# Design review: a nanobody against a Bacillales anti-sigma factor antagonist

The surface covered by this nanobody was a patch of helices and adjoining loops on an anti-sigma factor antagonist from Bacillales, where hydrophobic side chains lay beside acidic ones.

Target sequence: MNYSIVEKGNDSLEVWIEGDIDIDSTEEFDEHLVPLMEKHRSVTLSLQDVPFVDSSGIGVLLNTVRNLNDKGIAISIRNVQKEVMEVFELLEIPEILGRNVLG

Starting nanobody: QVQLVESGGGLVQAGGSLRLSCAASGFTVSDYAMAWYRQAPGKQRELVAAITPSGRLIYADFVKGRFTISRGNAKNTVYLQMNSLSVEDTAVYYCATLQLTASGRLNRYWGQGTQVTVSS

Structure prediction before any mutation:
Amino acid sequence: MNYSIVEKGNDSLEVWIEGDIDIDSTEEFDEHLVPLMEKHRSVTLSLQDVPFVDSSGIGVLLNTVRNLNDKGIAISIRNVQKEVMEVFELLEIPEILGRNVLG
Amino acid sequence: QVQLVESGGGLVQAGGSLRLSCAASGFTVSDYAMAWYRQAPGKQRELVAAITPSGRLIYADFVKGRFTISRGNAKNTVYLQMNSLSVEDTAVYYCATLQLTASGRLNRYWGQGTQVTVSS
């Protein structure tokens, strides 16, 4: 998993993920991405270049959103590929996260 | 033990109808996502229709209102009513369930499939 970052005005962060989100992504999120996101008031996570998310990857996303929301940080997940969104819809992930986070 | 058993496939004339059934055991069909997939020779398996635990319905674009997914909770069974069938609908149809456990583990289970053949 790779990522790139765009700093926006008003303490906004844009994070672009590339590659699969799976068990190997846990360390990258917990040790690098989440600490960086916590320094901002709002975060947009783009999954445009994420072709696959497994059960571990779903857990990472749920935990990340929960952690940021607990700290009052706004997060949204955007640009989800059709096949990944099909899995999310089947598992009702948008309902768990809130449609404002994942619509 | 999760088991899915499809039935109702067969040979049908173009413009005809079939009703597929998927009898489930080892879990309650209303607790998990239930889906129908199909696979034609030389093609990838593709989603046809799904129903979520909350009862939300999902259809592939190619369905175009011709198919209806439903569940009979008393019989622990999921159905696919297929109307206005065409030759392009010829495929093996699979019942599936996608289950996300409380620990975040994703389990996908498949039936053996039932052949649908549409003749012109």

All structures and binding outcomes were computational predictions, and none was measured. Each mutant was made from the baseline, the best nanobody up to that point. Numbering runs sequentially along each chain, without an antibody scheme.

## S to R at position 54, I to N at position 58

In the binder's CDR2, S54 hydrogen-bonded to target E92, and I58 rested against target E89. The calculation disfavored the mutant and could not place it reliably. Losing either the small hydroxyl side chain or the nonpolar packing may have been responsible.

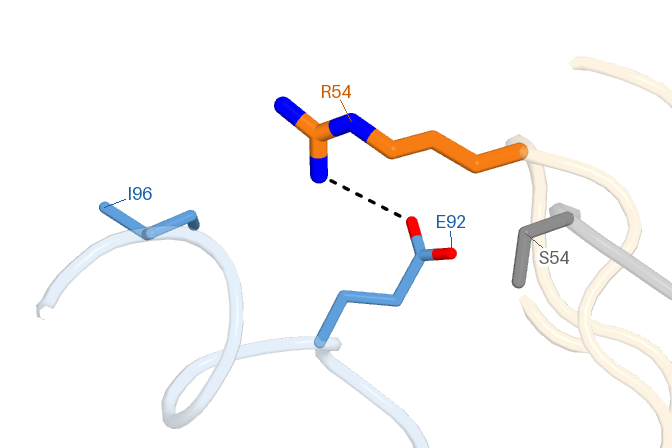
S to R at position 54 near target E92 and I96, with the old side chain gray, the new one orange and target residues blue. In every panel, a dashed line is a polar contact in that particular model; the text goes by what most predictions agree on, which may be fewer bonds.

## P to K at position 53, L to F at position 106

P53 in CDR2 only grazed target L90 and E92, while L106 in CDR3 lay against target S55 and L91. This pair was favored and became the baseline. K53 made no lasting contact, whereas F106 met target D54, I58 and L91. The larger ring plausibly filled this patch better, although neither mutation was tested alone.

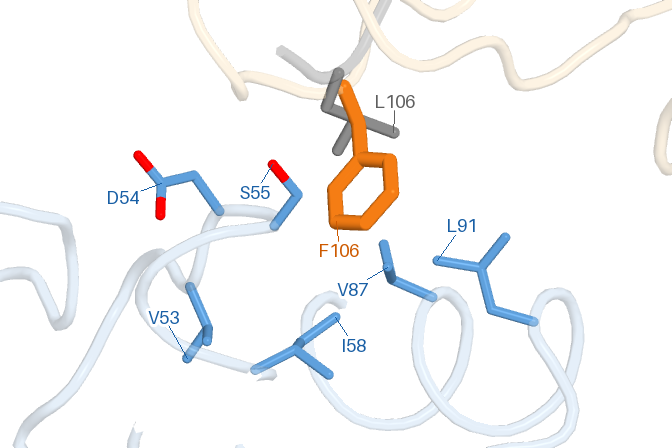
L to F at position 106, overlaid near target V53, D54, S55, I58, V87 and L91.

## A to S at position 33, G to Y at position 104

A33 in CDR1 sat against target L90, and G104 in CDR3 brushed target S55. The calculation was indifferent to the mutant, so the baseline stayed. S33 hydrogen-bonded to the backbone of target L90, Y104 packed against target L62 and R66 and hydrogen-bonded to the latter, and binder L47 reached target E86. The added contacts did not explain the flat result.

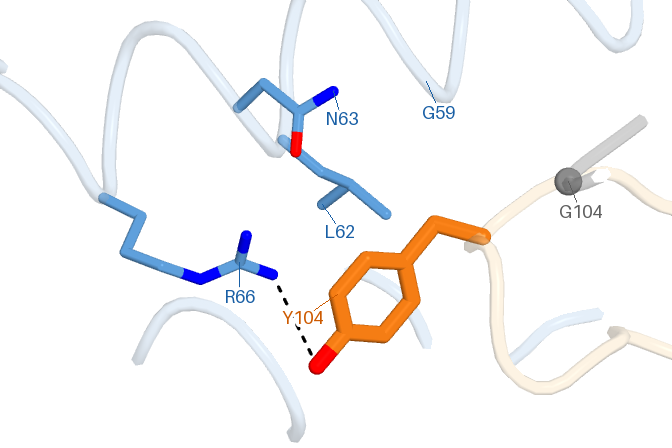
G to Y at position 104, overlaid near target G59, L62, N63 and R66.

## S to R at position 30, R to P at 105, F to I at 106, N to T at 107

Of S30 in CDR1 and these CDR3 residues, only F106 had steady contacts, with target D54, I58 and L91. The mutant was neither favored nor disfavored and was set aside. I106 retained target D54 and I58, P105 skimmed target D54 and S55, and R30 and T107 stayed free. Isoleucine apparently supplied enough hydrophobic bulk in this combination.

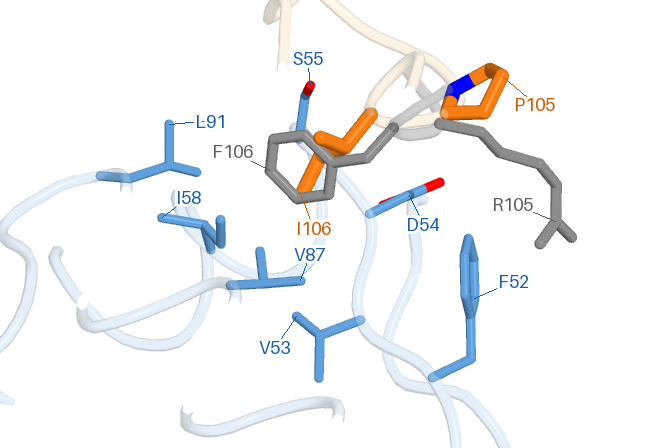
F to I at position 106 and R to P at position 105, near target F52, D54, S55, I58 and L91.

## T to F at position 52, R to I at position 105

T52 in CDR2 nestled against target L90 and E92 and hydrogen-bonded to E92, while R105 in CDR3 had no regular partner. The calculation strongly disfavored the pair, and no dependable complex emerged. Phenylalanine lacks threonine's hydroxyl and probably crowded the site, though a cost at position 105 could not be excluded.

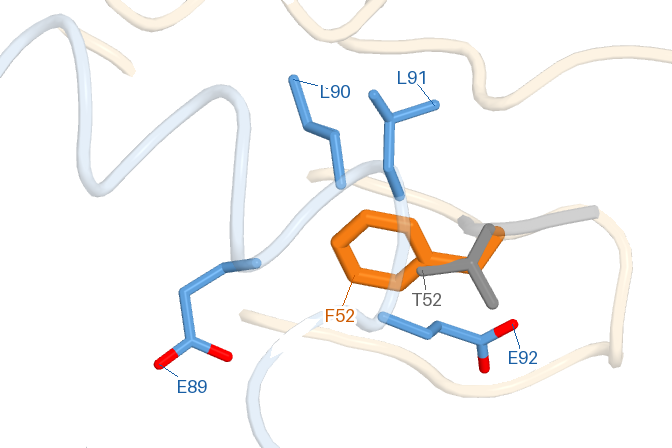
T to F at position 52, laid onto the baseline pose beside target E89, L90, L91 and E92.

## L to V at position 98, F to I at position 106

In CDR3, L98 covered target L90 and L91, and F106 touched target D54, I58 and L91. The calculation showed no real preference, leaving the baseline unchanged. V98 reached only target L91, while I106 met target S55, I58 and L91. Somewhat smaller side chains seemed tolerable here, perhaps because both remained hydrophobic.

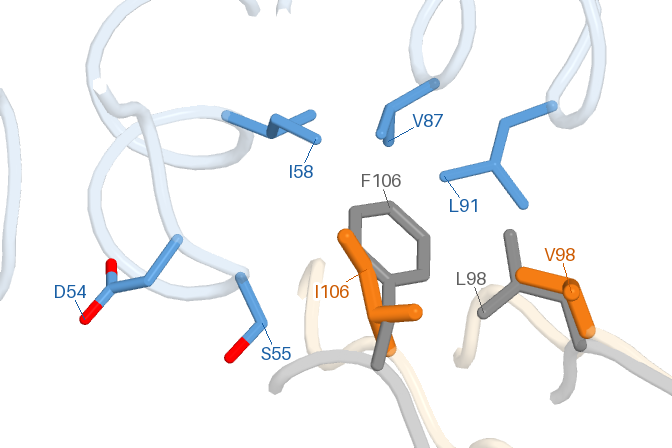
F to I at position 106 and L to V at position 98, overlaid near target D54, S55, I58, V87 and L91.

## G to Q at position 104

G104 in CDR3 made only glancing contact with target S55. Glutamine was favored by the calculation and carried forward. Q104 hydrogen-bonded to target S55 through both backbone and side chain, including a link between the two backbones. Elsewhere, target E86 gained a hydrogen bond from framework Y37 and a salt bridge from binder R108. This lone mutation may have anchored CDR3 and helped seat the neighboring surface.

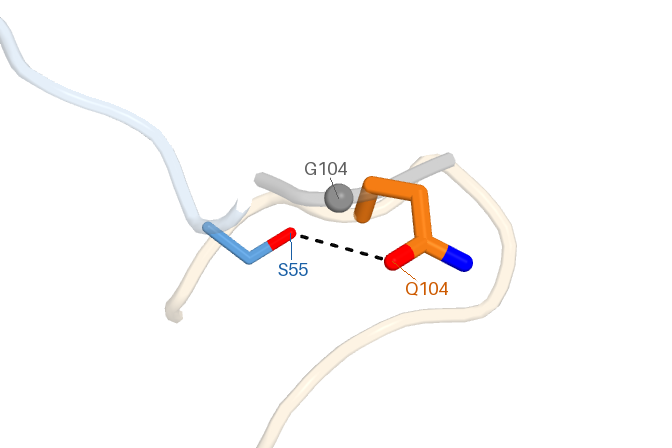
G to Q at position 104, beside target S55.

## I to L at position 58, S to G at position 103

Binder I58 leaned on target E89, and S103 in CDR3 had no persistent contact. The mutant was disfavored. L58 touched target E89 and L90, and binder Q104 reached target L62. However, binder Y37 lost its hydrogen bond to target E86, and binder R56 lost a salt bridge to target E92 and packing on E95. A more flexible CDR3 or the reshaped side chain at 58 may have shifted the fit.

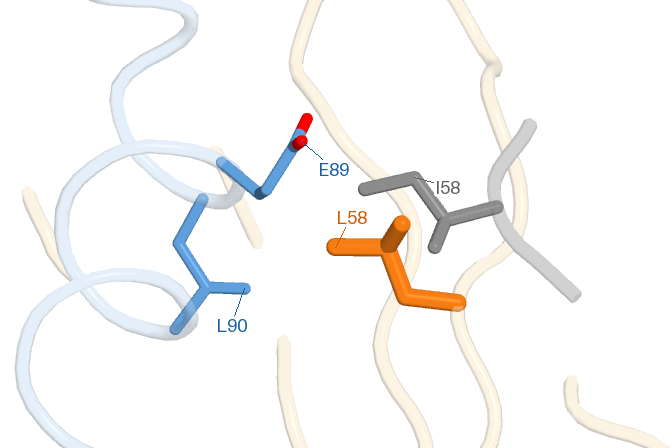
I to L at position 58, beside target E89 and L90.

## F to I at position 106, R to Y at position 108

In CDR3, F106 now spanned target D54, S55, I58, V87 and L91, and R108 formed a salt bridge with target E86. The calculation disfavored this combination. I106 kept target S55, I58 and L91, while Y108 merely brushed target V87. Binder Y37, R56 and L98 also lost contacts with target E86, E95 and V87, respectively. Since isoleucine had been tolerated earlier, the missing positive charge beside E86 was the likelier cause.

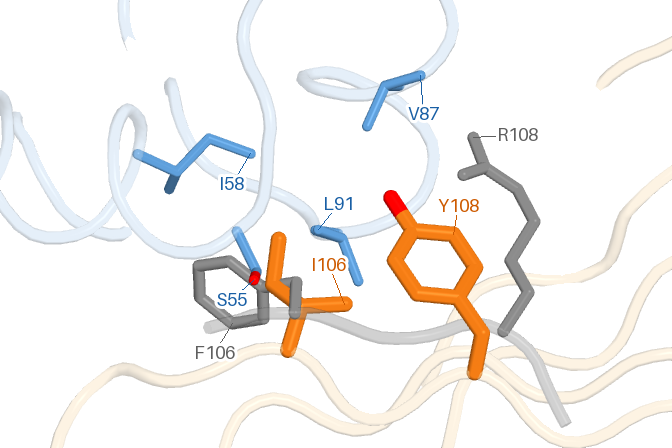
F to I at position 106 and R to Y at position 108, overlaid near target S55, I58, V87 and L91.

## Q to G at position 104, F to I at position 106

Q104 supplied CDR3's hydrogen bonds to target S55, and F106 covered the patch around target I58 and L91. This mutant was disfavored. G104 scarcely reached S55, and I106 gave up target D54 and V87. Binder A50 gained packing on target L90, but binder Y37 and R56 lost polar links to target E86, E89 and E92. Undoing the earlier gain from glutamine probably accounted for much of the decline.

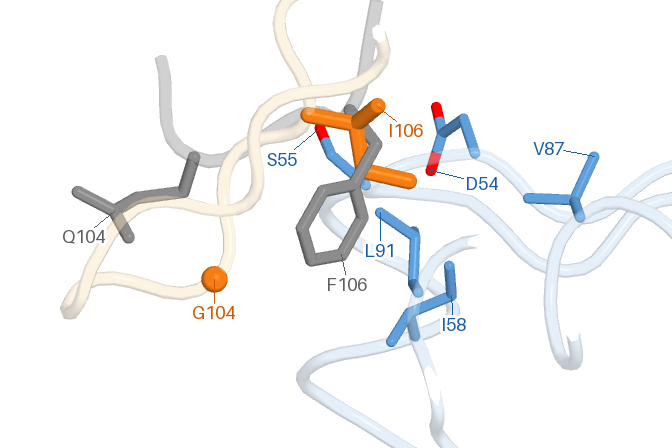
F to I at position 106 and Q to G at position 104, overlaid near target D54, S55, I58, V87 and L91.

## A to Y at position 50, S to G at position 54

In CDR2, A50 lay just within reach of target L90, and S54 made backbone and side-chain hydrogen bonds with target E92. The pair was heavily disfavored by the calculation, which found no convincing placement. Tyrosine may have been too large for the space beside L90, and glycine removed a hydroxyl suited to E92. Their effects could not be separated.

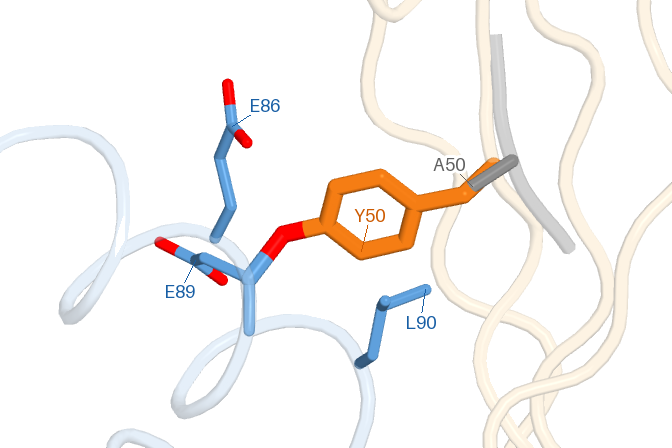
A to Y at position 50, near target E86, E89 and L90.

## R to I at position 56, N to T at position 107

R56 in CDR2 formed salt bridges with target E89, E92 and E95, packed against E95 and hydrogen-bonded to the E89 backbone, but lay near the positive target R99. N107 in CDR3 had no stable contact. The calculation favored the mutant, making it the baseline.

I56 packed against target E92 and E95, while T107 stayed free. Framework Y37 and L47 gained packing on target E86, although binder L98 and F106 let go of target V87 and D54, respectively. Exposed salt bridges often contribute little because water competes for the charges, so relieving repulsion from R99 may have outweighed their loss. A role for T107 remained possible.

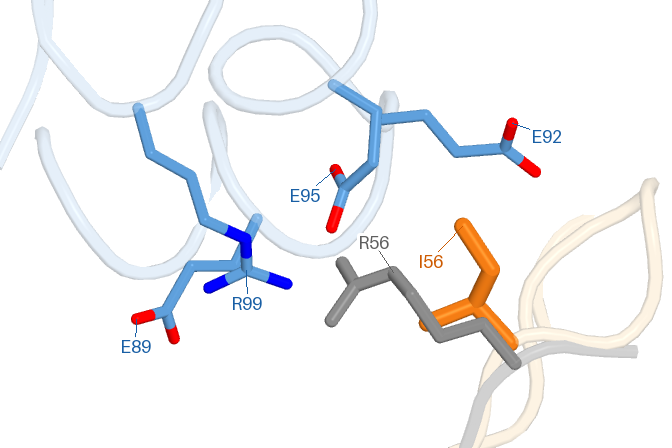
R to I at position 56, near target E89, E92, E95 and R99.

## A to L at position 33, T to R at 52, I to Y at 56, I to K at 58

Across CDR1 and CDR2, A33 touched target L90, T52 engaged target L90 and E92, I56 met target E92 and E95, and I58 met target E89. The mutant was strongly disfavored, and its position on the target was uncertain. Enlarging so many contacting residues probably overfilled the interface, despite adding positive charges near glutamates.

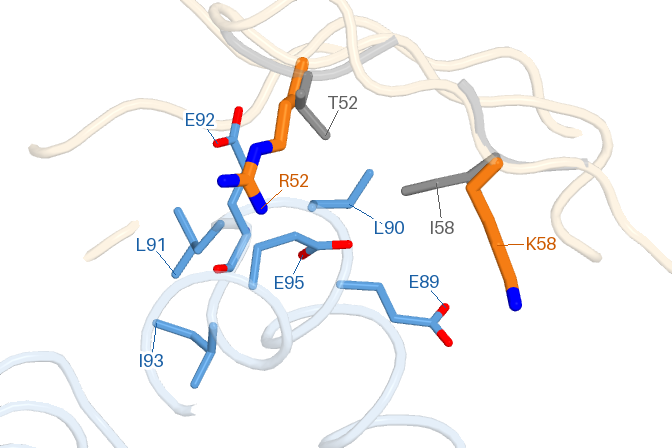
T to R at position 52 and I to K at position 58, laid onto the baseline pose near target E89, L90, E92 and E95.

## T to K at position 52, Q to S at position 104

Binder T52 packed against target L90 and hydrogen-bonded to E92, while binder Q104 bonded to target S55. The calculation disfavored these mutations by a wide margin. K52 lay along target E89 and E92 and formed salt bridges with E89 and E95, but approached target R99 and lacked threonine's hydrogen bond. S104 hardly touched S55.

Binder K53 and F106 gained contacts with target E92 and D54, respectively, while binder Y37 lost target E86 and binder I56 lost target E92. The new charge pairs apparently could not replace close hydrogen bonding in both loops.

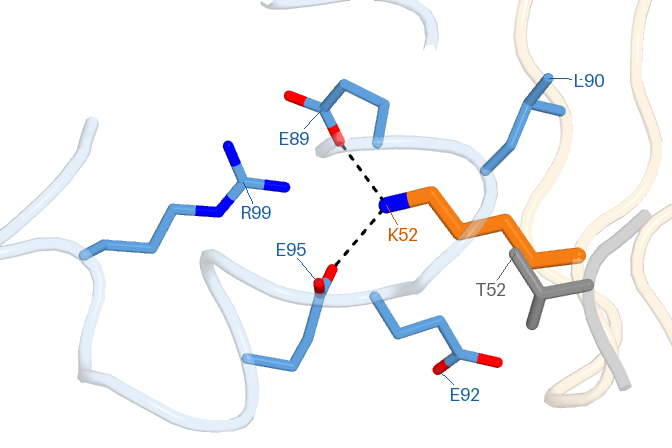
T to K at position 52, near target E89, L90, E92, E95 and R99.

## F to S at position 106

F106 in CDR3 rested on target S55, I58, V87 and L91. Serine was sharply disfavored. The nanobody adopted a different pose, with S106 against target E89. Leucine, phenylalanine and isoleucine had all occupied the original patch, suggesting that it required nonpolar bulk that serine could not provide.

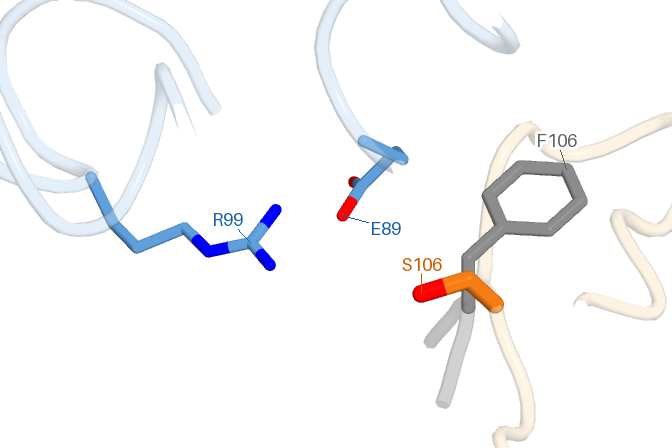
F to S at position 106, with the old binder laid onto the new pose near target E89 and R99.

## I to L at position 58, T to G at 101, A to P at 102, R to A at 105

Binder I58 contacted target E89. In CDR3, R105 now lay against target F52, while T101 and A102 had no consistent partners. This set was favored by the calculation and retained. L58 and A105 kept the same partners, and G101 and P102 remained free, so the contacts did not explain the gain. Glycine and proline may have suited the loop's turn. Leucine at 58, also present in a disfavored mutant, could not be credited alone.

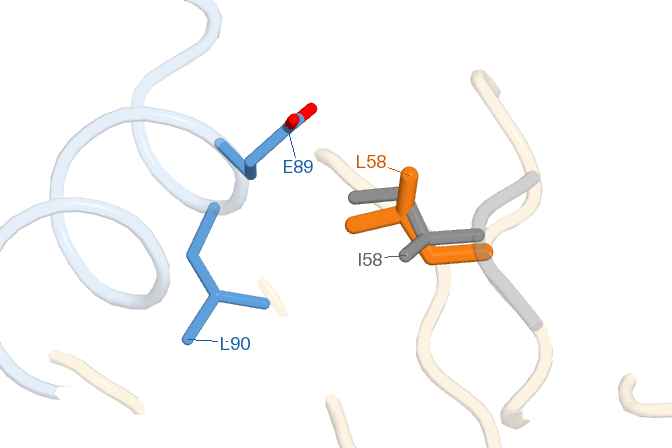
I to L at position 58, near target E89 and L90.

## I to M at position 56

I56 in CDR2 lay against target E92 and E95. The calculation rated methionine about equally, so isoleucine stayed. M56 touched the same residues, and binder R108 added a salt bridge to target E83. Either nonpolar side chain seemed able to cover the carbon portions of the glutamates at 92 and 95.

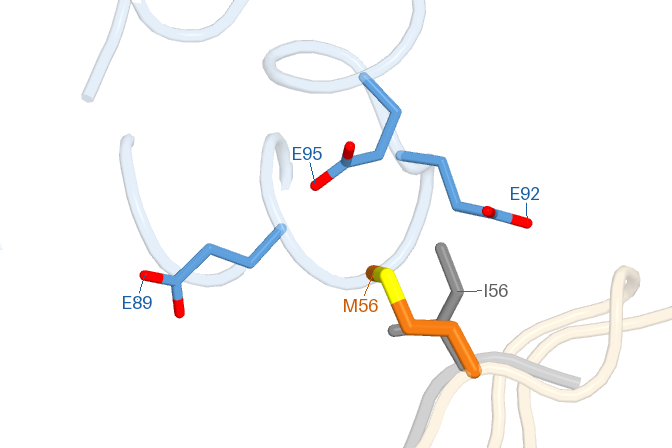
I to M at position 56, near target E89, E92 and E95.

## The final design and what this target wants

The best design was the mutant that introduced L58, G101, P102 and A105, having inherited K53, I56, Q104, F106 and T107. It was strongly favored over the start, and its interface was predicted with confidence.

Final nanobody: QVQLVESGGGLVQAGGSLRLSCAASGFTVSDYAMAWYRQAPGKQRELVAAITKSGILLYADFVKGRFTISRGNAKNTVYLQMNSLSVEDTAVYYCATLQLGPSQAFTRYWGQGTQVTVSS

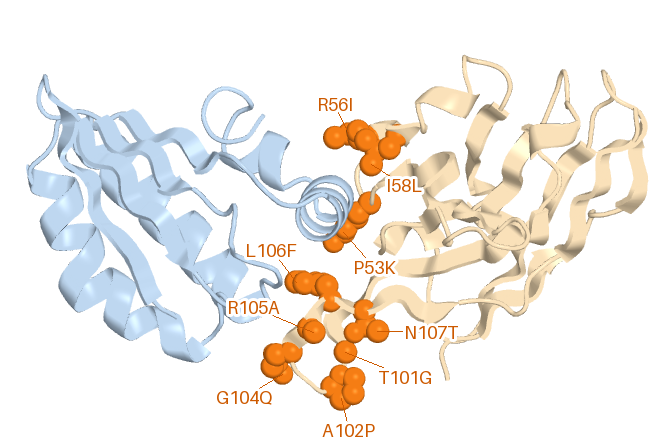
The final complex, with the target pale blue, the binder pale orange and side chains that differ from the start as orange spheres.

The predictions favored hydrophobic cover over target I58, V87, L90 and L91, supplied by binder A33, L98 and F106. Position 106 needed a substantial nonpolar side chain, with isoleucine tolerated in some combinations. Around this core they favored well-placed polar groups: binder Q104 at target S55, the small hydroxyl residues T52 and S54 at target E92, and binder Y37 and positively charged R108 at target E86. Nonpolar residues at binder positions 56 and 58 suited the acidic edge formed by target E89, E92 and E95.

The predictions argued against serine at binder position 106, and against combinations that shortened Q104, removed the charge at 108 or put large side chains at 50, 52 or 54. Extra contacts or salt bridges did not reliably improve predicted binding, particularly when a positive charge came close to target R99.